Edits to a minibinder against a CENP-V/GFA domain-containing protein

The binder covered a broad surface of its target, a CENP-V/GFA domain-containing protein, taking in two helical patches, some strand residues and a long loop, rich in proline and arginine, at the C-terminal end. All structures and outcomes here were predicted by computation, and none was tested at the bench.

Target sequence: MPDPSPVDPVHGSCLCGGVRYAVTAPFRRANLCHCSRCRKHSGAAASAQGRVPREGFELIRGADLLTVWRPDDGGMAKVFCRTCGSSLFGGDWPDGPEVSVRLGALDDDPGLQVQFHSFAGAAAPWEVHADDGLPRFDGPPQPRPR

Starting minibinder, 89 residues: GEKNVAEVLGHMLEKHMQSDDFYDEFIIKGQGLSDKKLAKKFIKFLKKKGLYKKYKKLKKKHPKEIKKFEKSFIESPKFFYENFYKPLQ

A model of the two together, with the target as the first chain:
């Protein structure tokens, strides 16, 4: 089974420090999501997201500080620290095969750059787009790799 | 926001595009297929998921936006296969 953890985990935390976590496997992919839900939850032009396998994610402390928002239509969760409001995780939380880790809360370099835009047609009218050469897709992030 | 037609369609499809049968049909079996064949698979997928009636309603009201989404949908499986699945396997 090719799953040796790197020696140096990638750590993250919320603004107040009450939630702490570690990523112990390489990020599979990273994107900017421009959908209105991601924009409202993050308070930013887009949510920067990295996908890791569930087995490569460890919540170190602050599980009791997490609040999960779920849309009524069965869409993806938005997970945040109730103390400070930091947007931390999403996706098929808590039991899905991957964790969507919001890259803005990482304390260490994840070792990759954003690779594509999702929900690009939903970008806010006030956003100034960089010409970054990355693919822009109108739909959601693609499925997990097998 | 949610008034954006592409976003509405994207959220409607989101959980279905995270499924194993989407992966099998579009990411794996979809490689090498023409755009026309992929478009036909998309319609078949919508019918299988019970989404075709709602999709037709959106397309009738917003044909340009839906056409753009369809092009994005057809192009994305190739990108994901080539960049995340093929070289990492």
């Amino acid at each position: 089974m090719p799953d040796p953890s790197p020696v140096d985990p990638v750590h993250g935390s919320c603004l107040c420090g009450g939630v702490r976590y570690a990523v112990t496997a390489p990020f599979r992919r990273a994107n900017l999501c421009h959908c209105s839900r991601c924009r409202k939850h993050s308070g930013a032009a887009a949510s920067a997201q990295g996908r890791v396998p569930r087995e490569g994610f460890e919540l170190i402390r602050g599980a009791d500080l997490l609040t999960v928002w779920r849309p009524d239509d069965g869409g993806m969760a938005k997970v945040f620290c109730r103390t400070c409001g930091s947007s931390l995780f999403g996706g098929d939380w808590p039991d899905g095969p991957e964790v969507s880790v919001r890259l803005g809360a990482l304390d260490d370099d994840p070792g990759l750059q954003v690779q594509f835009h999702s929900f690009a047609g939903a970008a806010a009218p006030w956003e100034v787009h960089a010409d970054d050469g990355l693919p822009r897709f109108d739909g959601p992030p693609q499925p997990r790799p097998r | 926001g949610e008034k954006n037609v592409a976003e509405v369609l994207g959220h409607m499809l989101e959980k279905h595009m995270q499924s194993d049968d989407f992966y099998d049909e579009f990411i794996i079996k979809g490689q090498g297929l023409s755009d026309k064949k992929l478009a036909k698979k998309f319609i078949k997928f919508l019918k299988k998921k019970g989404l075709y009636k709602k999709y037709k309603k959106l397309k009738k009201k917003h044909p340009k936006e839906i056409k753009k989404f369809e092009k994005s949908f057809i192009e994305s499986p190739k990108f994901f296969y080539e960049n995340f699945y093929k070289p990492l396997q």

Each mutant was made from, and compared with, the best binder so far, called the parent.

The first mutant changed glutamate 7 to isoleucine and phenylalanine 79 to methionine. In helix 1, Glu7 had hydrogen-bonded to the side chain and backbone of target Ser36, while Phe79 in helix 5 lay against target Phe116, Pro135 and Phe137. Placed in the parent, the pair seemed very unfavorable to predicted binding. No reliable complex emerged, perhaps because isoleucine could not supply those hydrogen bonds.

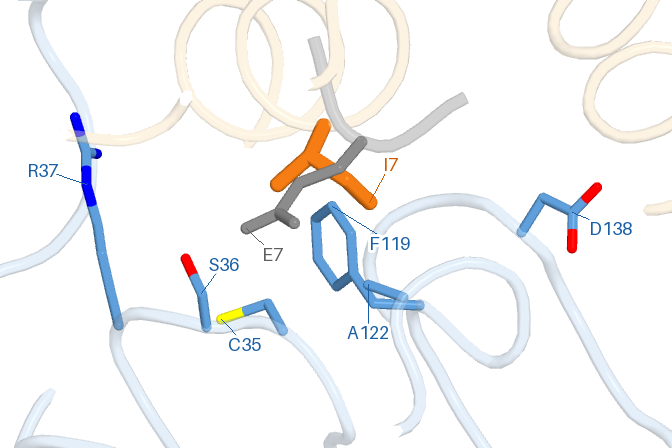
Glutamate 7 to isoleucine near target Cys35, Ser36 and Phe119, with the old side chain gray, the new one orange and target residues blue. The close-ups each come from a single predicted structure, whose polar contacts are dashed; the description keeps to bonds found in a majority of the models.

Next came histidine 11 to tyrosine and lysine 15 to valine, both in helix 1. His11 had rested on target Cys35, Arg37 and Phe119, and Lys15 had grazed target Met76. With these edits applied, expected binding was greatly reduced. The binder could not be placed with confidence; tyrosine may have been too long for the histidine's niche.

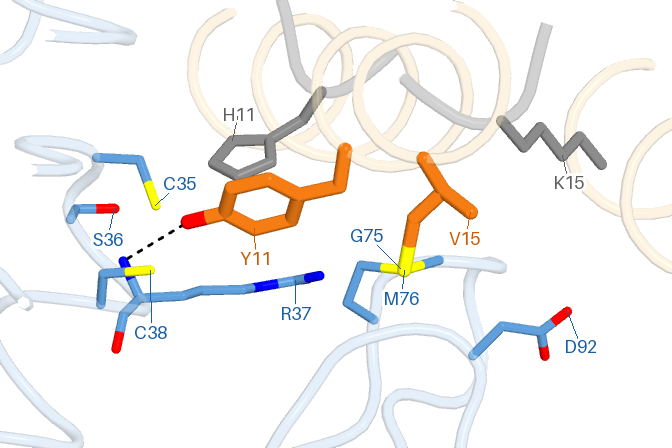
Histidine 11 to tyrosine and lysine 15 to valine, near target Cys35, Arg37 and Met76.

Glutamate 2 to leucine accompanied glutamate 7 to histidine. Glu2, in the opening loop, had formed a salt bridge with target Arg37, next to Glu7's bonds to target Ser36. Modelled engagement of the target waned sharply. The binding position became uncertain, plausibly because both acids holding this patch were gone.

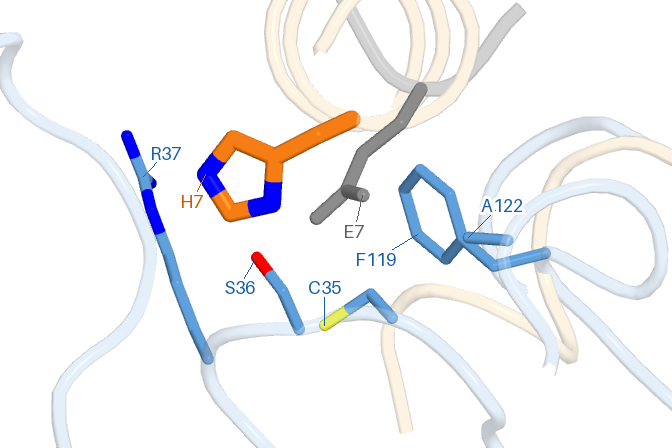
Glutamate 7 to histidine, laid onto the parent's pose, near target Ser36 and Arg37.

Glutamate 7 to valine was paired with phenylalanine 84 to glutamine. Glu7 had also touched target Cys35, Phe119 and Ala122, and Phe84 in helix 5 met target Arg29, Gln115 and Phe116. The combination appeared highly detrimental to computed binding. No dependable arrangement was found, possibly because two separate footholds were disturbed at once.

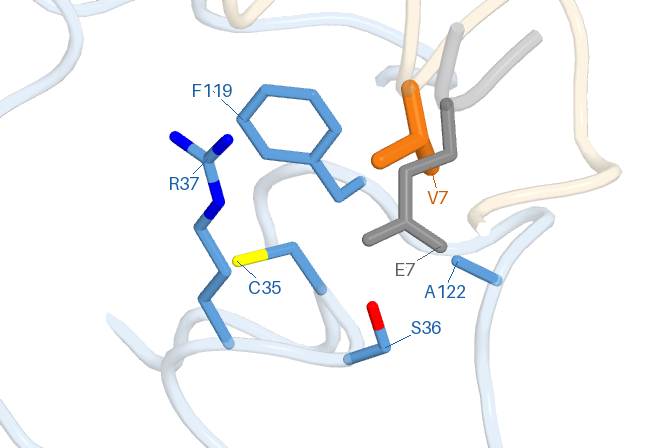
Glutamate 7 to valine near target Cys35, Ser36 and Ala122.

Another mutant changed glycine 1 to phenylalanine and tyrosine 85 to lysine. Gly1 had brushed target Ser36, while Tyr85 in helix 5 hydrogen-bonded to the backbone of target Pro143 and leaned on Arg144 and Pro145. With both applied, predicted binding was reduced. Phe1 reached target Arg39, Ala124 and Pro125, but Lys85 scarcely met the target and binder Glu2 lost its salt bridge. Lysine probably suited the arginine-rich tail poorly.

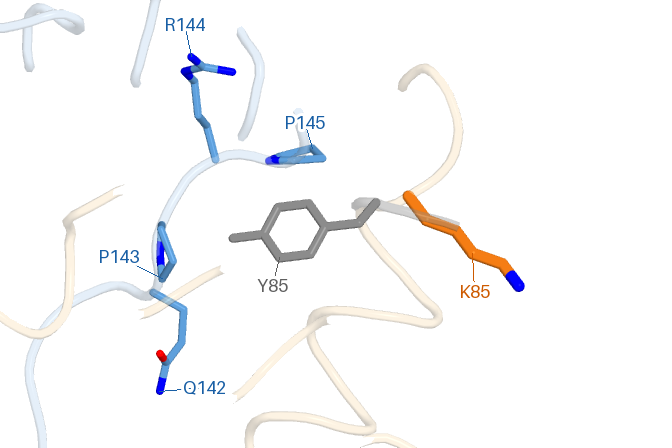
Tyrosine 85 to lysine near target Pro143, Arg144 and Pro145.

Asparagine 4 to leucine came with glutamate 75 to isoleucine. Loop residue Asn4 had hydrogen-bonded to the backbone of target Gly121, and Glu75 in helix 5 had no lasting target contact. Computed engagement fell steeply. Leu4 touched target Gly121 and Ala122 without that bond, Ile75 found no partner, and binder Glu2 lost its salt bridge, suggesting a loosened opening loop.

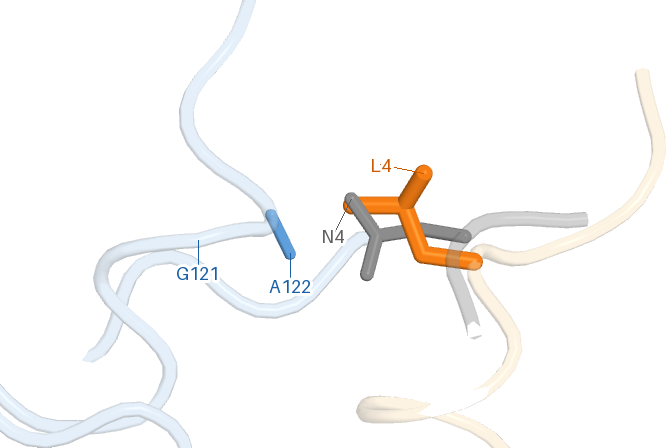
Asparagine 4 to leucine near target Gly121 and Ala122.

Glycine 10 to leucine was combined with aspartate 20 to glutamine. Gly10 in helix 1 had skimmed target Phe119 and Pro140, and Asp20 in helix 2 had paired with the charge of target Arg144. These edits seemed strongly unfavorable to modelled binding. Leu10 pressed on target Phe119, Gly139 and Pro140, but the salt bridge vanished and binder Tyr23 and Ile27 lost contacts with the tail. Either added bulk or lost charge could have displaced helix 2.

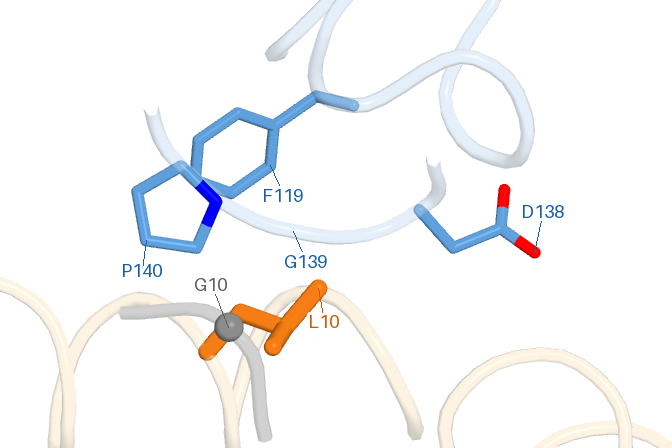
Glycine 10 to leucine near target Phe119, Gly139 and Pro140.

Lysine 68 to phenylalanine and phenylalanine 84 to isoleucine both fell in helix 5. Lys68 had made a salt bridge with target Asp138, and Phe84 had covered target Arg29, Gln115 and Phe116. With the pair applied, predicted binding was enhanced, and this mutant became the parent. Phe68 spread over target Ala120, Gly121 and Arg136 through Asp138, Ile84 retained target Arg29 and Phe116, and binder Leu88 reached target Arg28. Broader packing may have outweighed the lost salt bridge.

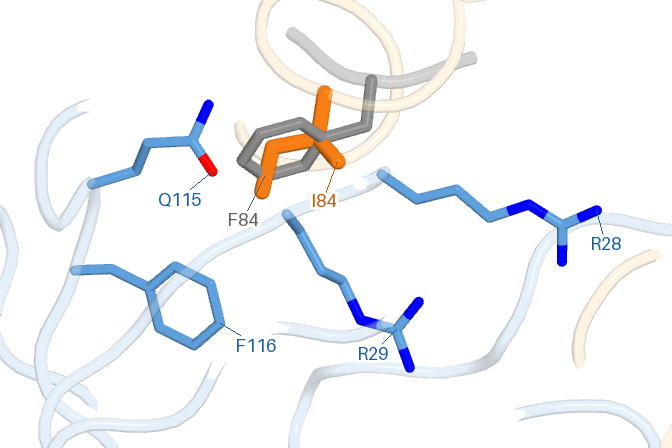
Phenylalanine 84 to isoleucine near target Arg29, Gln115 and Phe116.

Phenylalanine 79 to tyrosine and phenylalanine 80 to lysine followed. Both old rings had sat against target Phe116 and Phe137. Predicted engagement waned. Tyr79 hydrogen-bonded to the backbone of target Gln115, while Lys80 lay near target Arg144, and neither kept target Phe116. Charge repulsion and a disrupted aromatic cluster were likely costs.

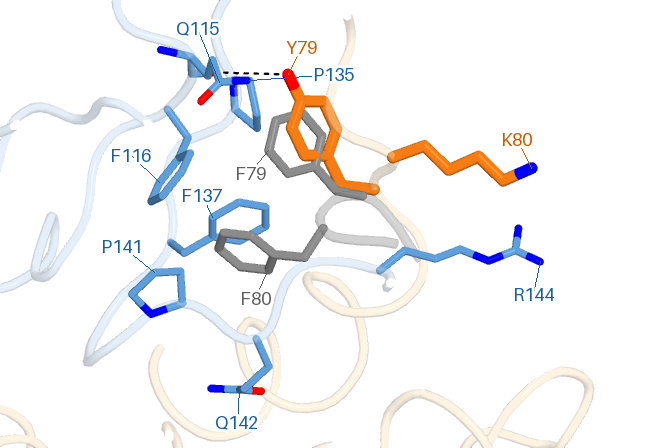
Phenylalanine 79 to tyrosine and phenylalanine 80 to lysine, near target Phe116, Phe137 and Arg144.

Serine 72 to lysine went with phenylalanine 80 to leucine. Ser72 in helix 5 had hydrogen-bonded to the backbone of target Asp138, and Phe80 had contacted target Phe116, Phe137 and Gln142. In the parent, these edits looked very unfavorable to expected binding. No trustworthy complex formed; lysine may not have fitted the serine's space, and leucine offered no ring.

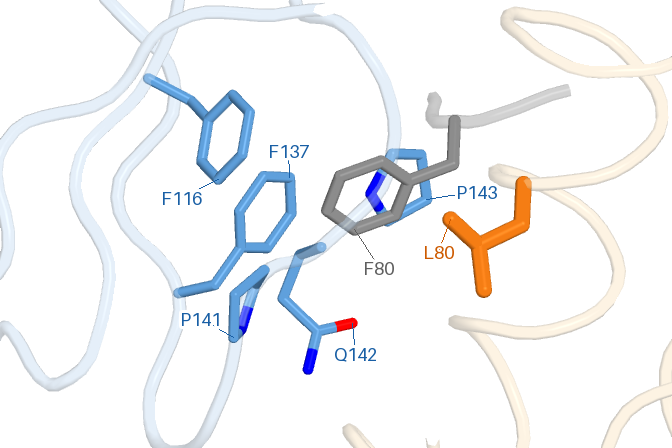
Phenylalanine 80 to leucine near target Phe116, Phe137 and Gln142.

The next mutant changed phenylalanine 79 to glutamine and asparagine 83 to alanine. Phe79 had spanned target Phe116, Pro135 and Phe137, whereas Asn83, a turn along, hardly reached target Gln115. With these applied, computed binding dropped greatly. Gln79 kept only target Phe137 and Ala83 grazed target Pro135. A polar amide presumably covered this hydrophobic patch poorly.

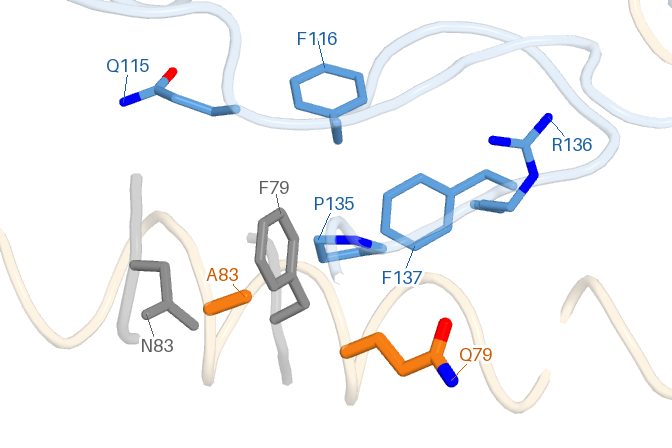
Phenylalanine 79 to glutamine and asparagine 83 to alanine, near target Phe116, Pro135 and Phe137.

Glutamate 7 to histidine was then tried with phenylalanine 68 to tyrosine. Glu7 had bonded to target Ser36, and Phe68 had stretched from target Ala120 to Asp138. Modelled engagement weakened markedly. Tyr68 gained a hydrogen bond to the backbone of target Arg136, but His7 touched only target Cys35, again pointing to the glutamate's bonds as important.

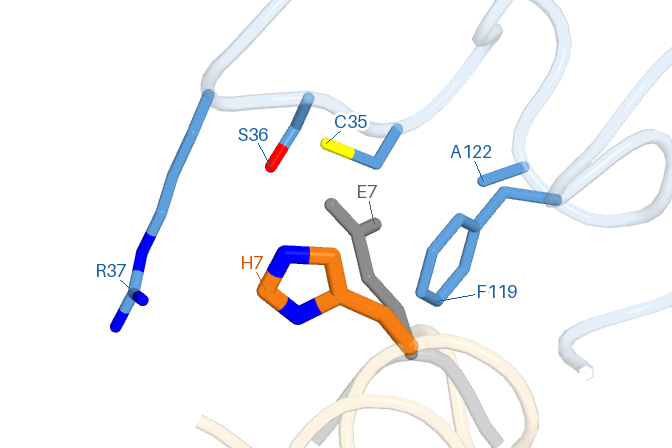
Glutamate 7 to histidine near target Cys35, Ser36 and Phe119.

Methionine 17 to phenylalanine was paired with isoleucine 84 to alanine. Met17 in helix 1 had rested on target Pro140, and Ile84 on target Arg29 and Phe116. The pair seemed severely harmful to predicted binding. Phe17 kept the proline contact, but Ala84 held nothing steadily and binder Phe68 lost much of its packing. Alanine was probably too short to brace helix 5.

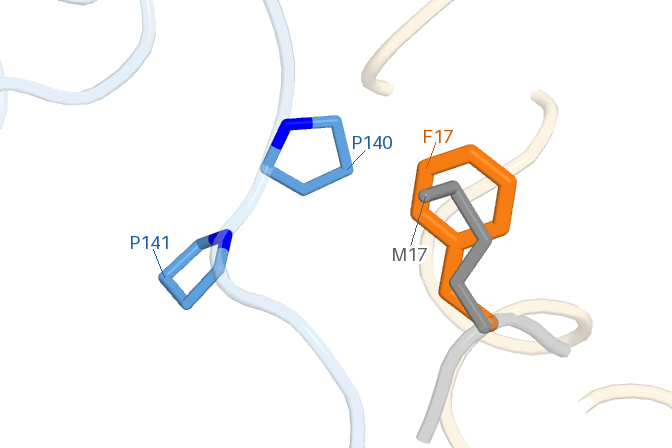
Methionine 17 to phenylalanine near target Pro140 and Pro141.

Glutamine 18 to leucine accompanied phenylalanine 69 to tryptophan. Gln18 in helix 1 had touched target Met76, and Phe69 in helix 5 target Asp138 and Gly139. With both in place, expected binding was reduced. Leu18 stayed on target Met76, and Trp69 kept only target Asp138. These small shifts did not clearly explain the decline.

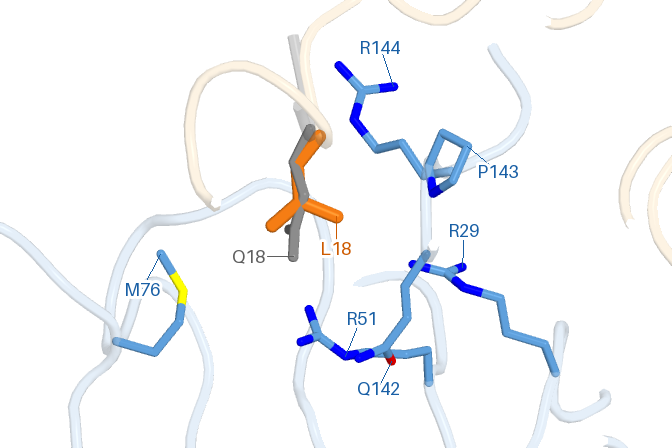
Glutamine 18 to leucine near target Met76, Gln142 and Arg144.

Glutamate 7 to serine came with methionine 17 to leucine. The old residues had met the target around Ser36 and at Pro140, respectively. Computed engagement fell far below the parent's. The binder had no reliable placement, perhaps because serine, though polar, lacked the glutamate's reach and charge.

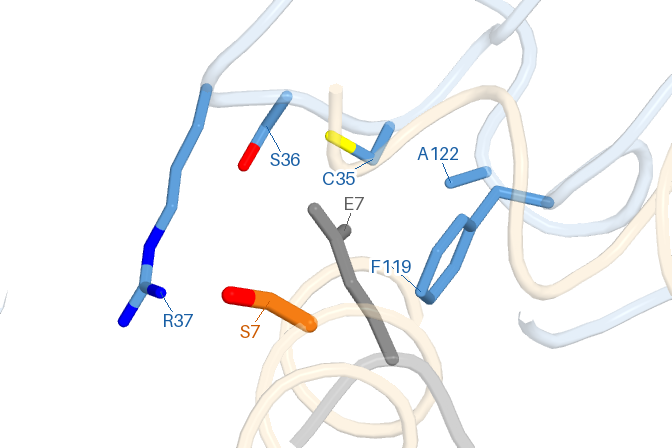
Glutamate 7 to serine, laid onto the parent's pose, near target Cys35 and Ser36.

Phenylalanine 79 to tryptophan was combined with leucine 88 to glutamine. Phe79 had lain on target Phe116, Pro135 and Phe137, and Leu88, late in helix 5, on target Arg28. The edits seemed favorable to modelled binding, and both were carried forward. Trp79 kept the old contacts and added target Gln115, while Gln88 hydrogen-bonded to the backbone of target Arg28. The wider ring, the new bond or both may have helped.

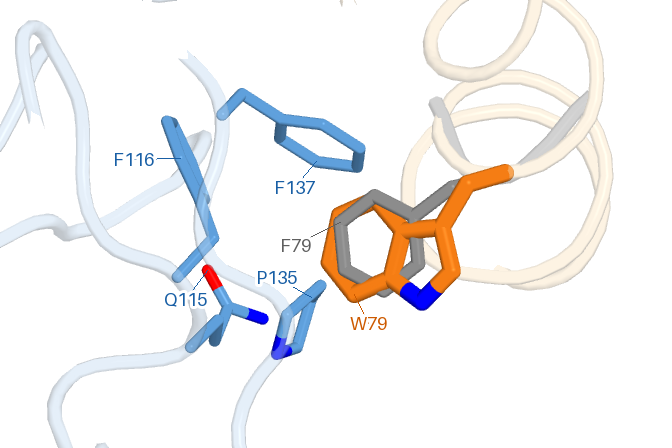
Phenylalanine 79 to tryptophan near target Gln115, Phe116, Pro135 and Phe137.

Phenylalanine 68 to lysine was paired with serine 76 to leucine, also in helix 5. Phe68 had touched target Ala120, Gly121, Phe137 and Asp138, and Ser76 target Phe137. With these applied, predicted binding was enhanced, and both were kept. Lys68 met only target Asp138, but Leu76 bridged target Phe137, Pro140 and Pro143, and helix 1 gained contacts with target Pro141. Leucine plausibly gave the proline-rich loop a hydrophobic surface to settle on.

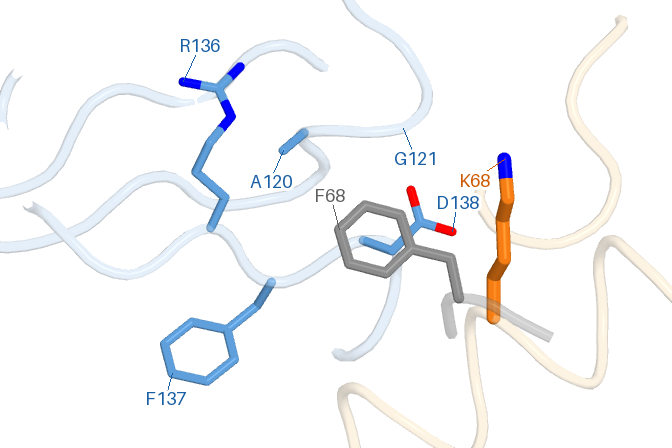
Phenylalanine 68 to lysine near target Ala120, Gly121, Phe137 and Asp138.

That mutant was the best overall, with a confidently modelled interface and far better predicted binding than the start. Its net edits were serine 76 to leucine, phenylalanine 79 to tryptophan, phenylalanine 84 to isoleucine and leucine 88 to glutamine.

Final sequence: GEKNVAEVLGHMLEKHMQSDDFYDEFIIKGQGLSDKKLAKKFIKFLKKKGLYKKYKKLKKKHPKEIKKFEKSFIELPKWFYENIYKPQQ

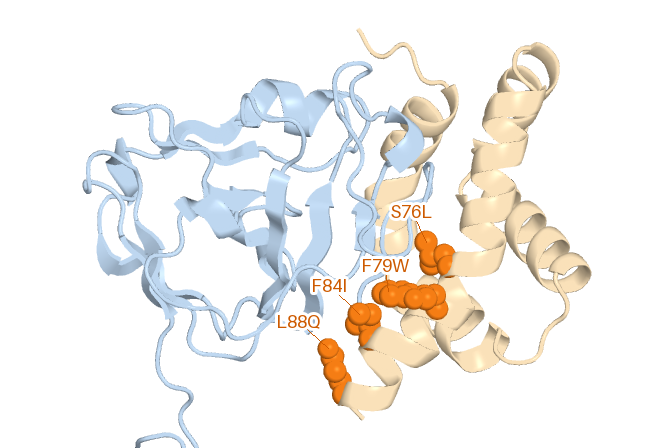
The whole final complex, with the target pale blue, the binder pale orange and side chains that differ from the start as orange spheres.

Because edits came in pairs, preferences at single positions remained inferences. The predictions favored a hydrophobic face on binder helix 5 against target Phe116, Phe137 and nearby prolines: leucine at 76, tryptophan at 79 and phenylalanine at 80, with isoleucine at 84 beside target Arg29. Around it, they favored binder Ser72, Tyr85 and Gln88 for hydrogen bonds to the target backbone, while position 68 accepted lysine or phenylalanine. Elsewhere they favored keeping binder Glu7 on target Ser36, binder Asn4 and His11 nearby, and acids at binder positions 2 and 20 facing target arginines. They disfavored every mutant that replaced Glu7, along with those placing bulk at 10 or 72, glutamine at 79 or 84, alanine at 84, or lysine at 80 or 85 beside the target's positively charged tail.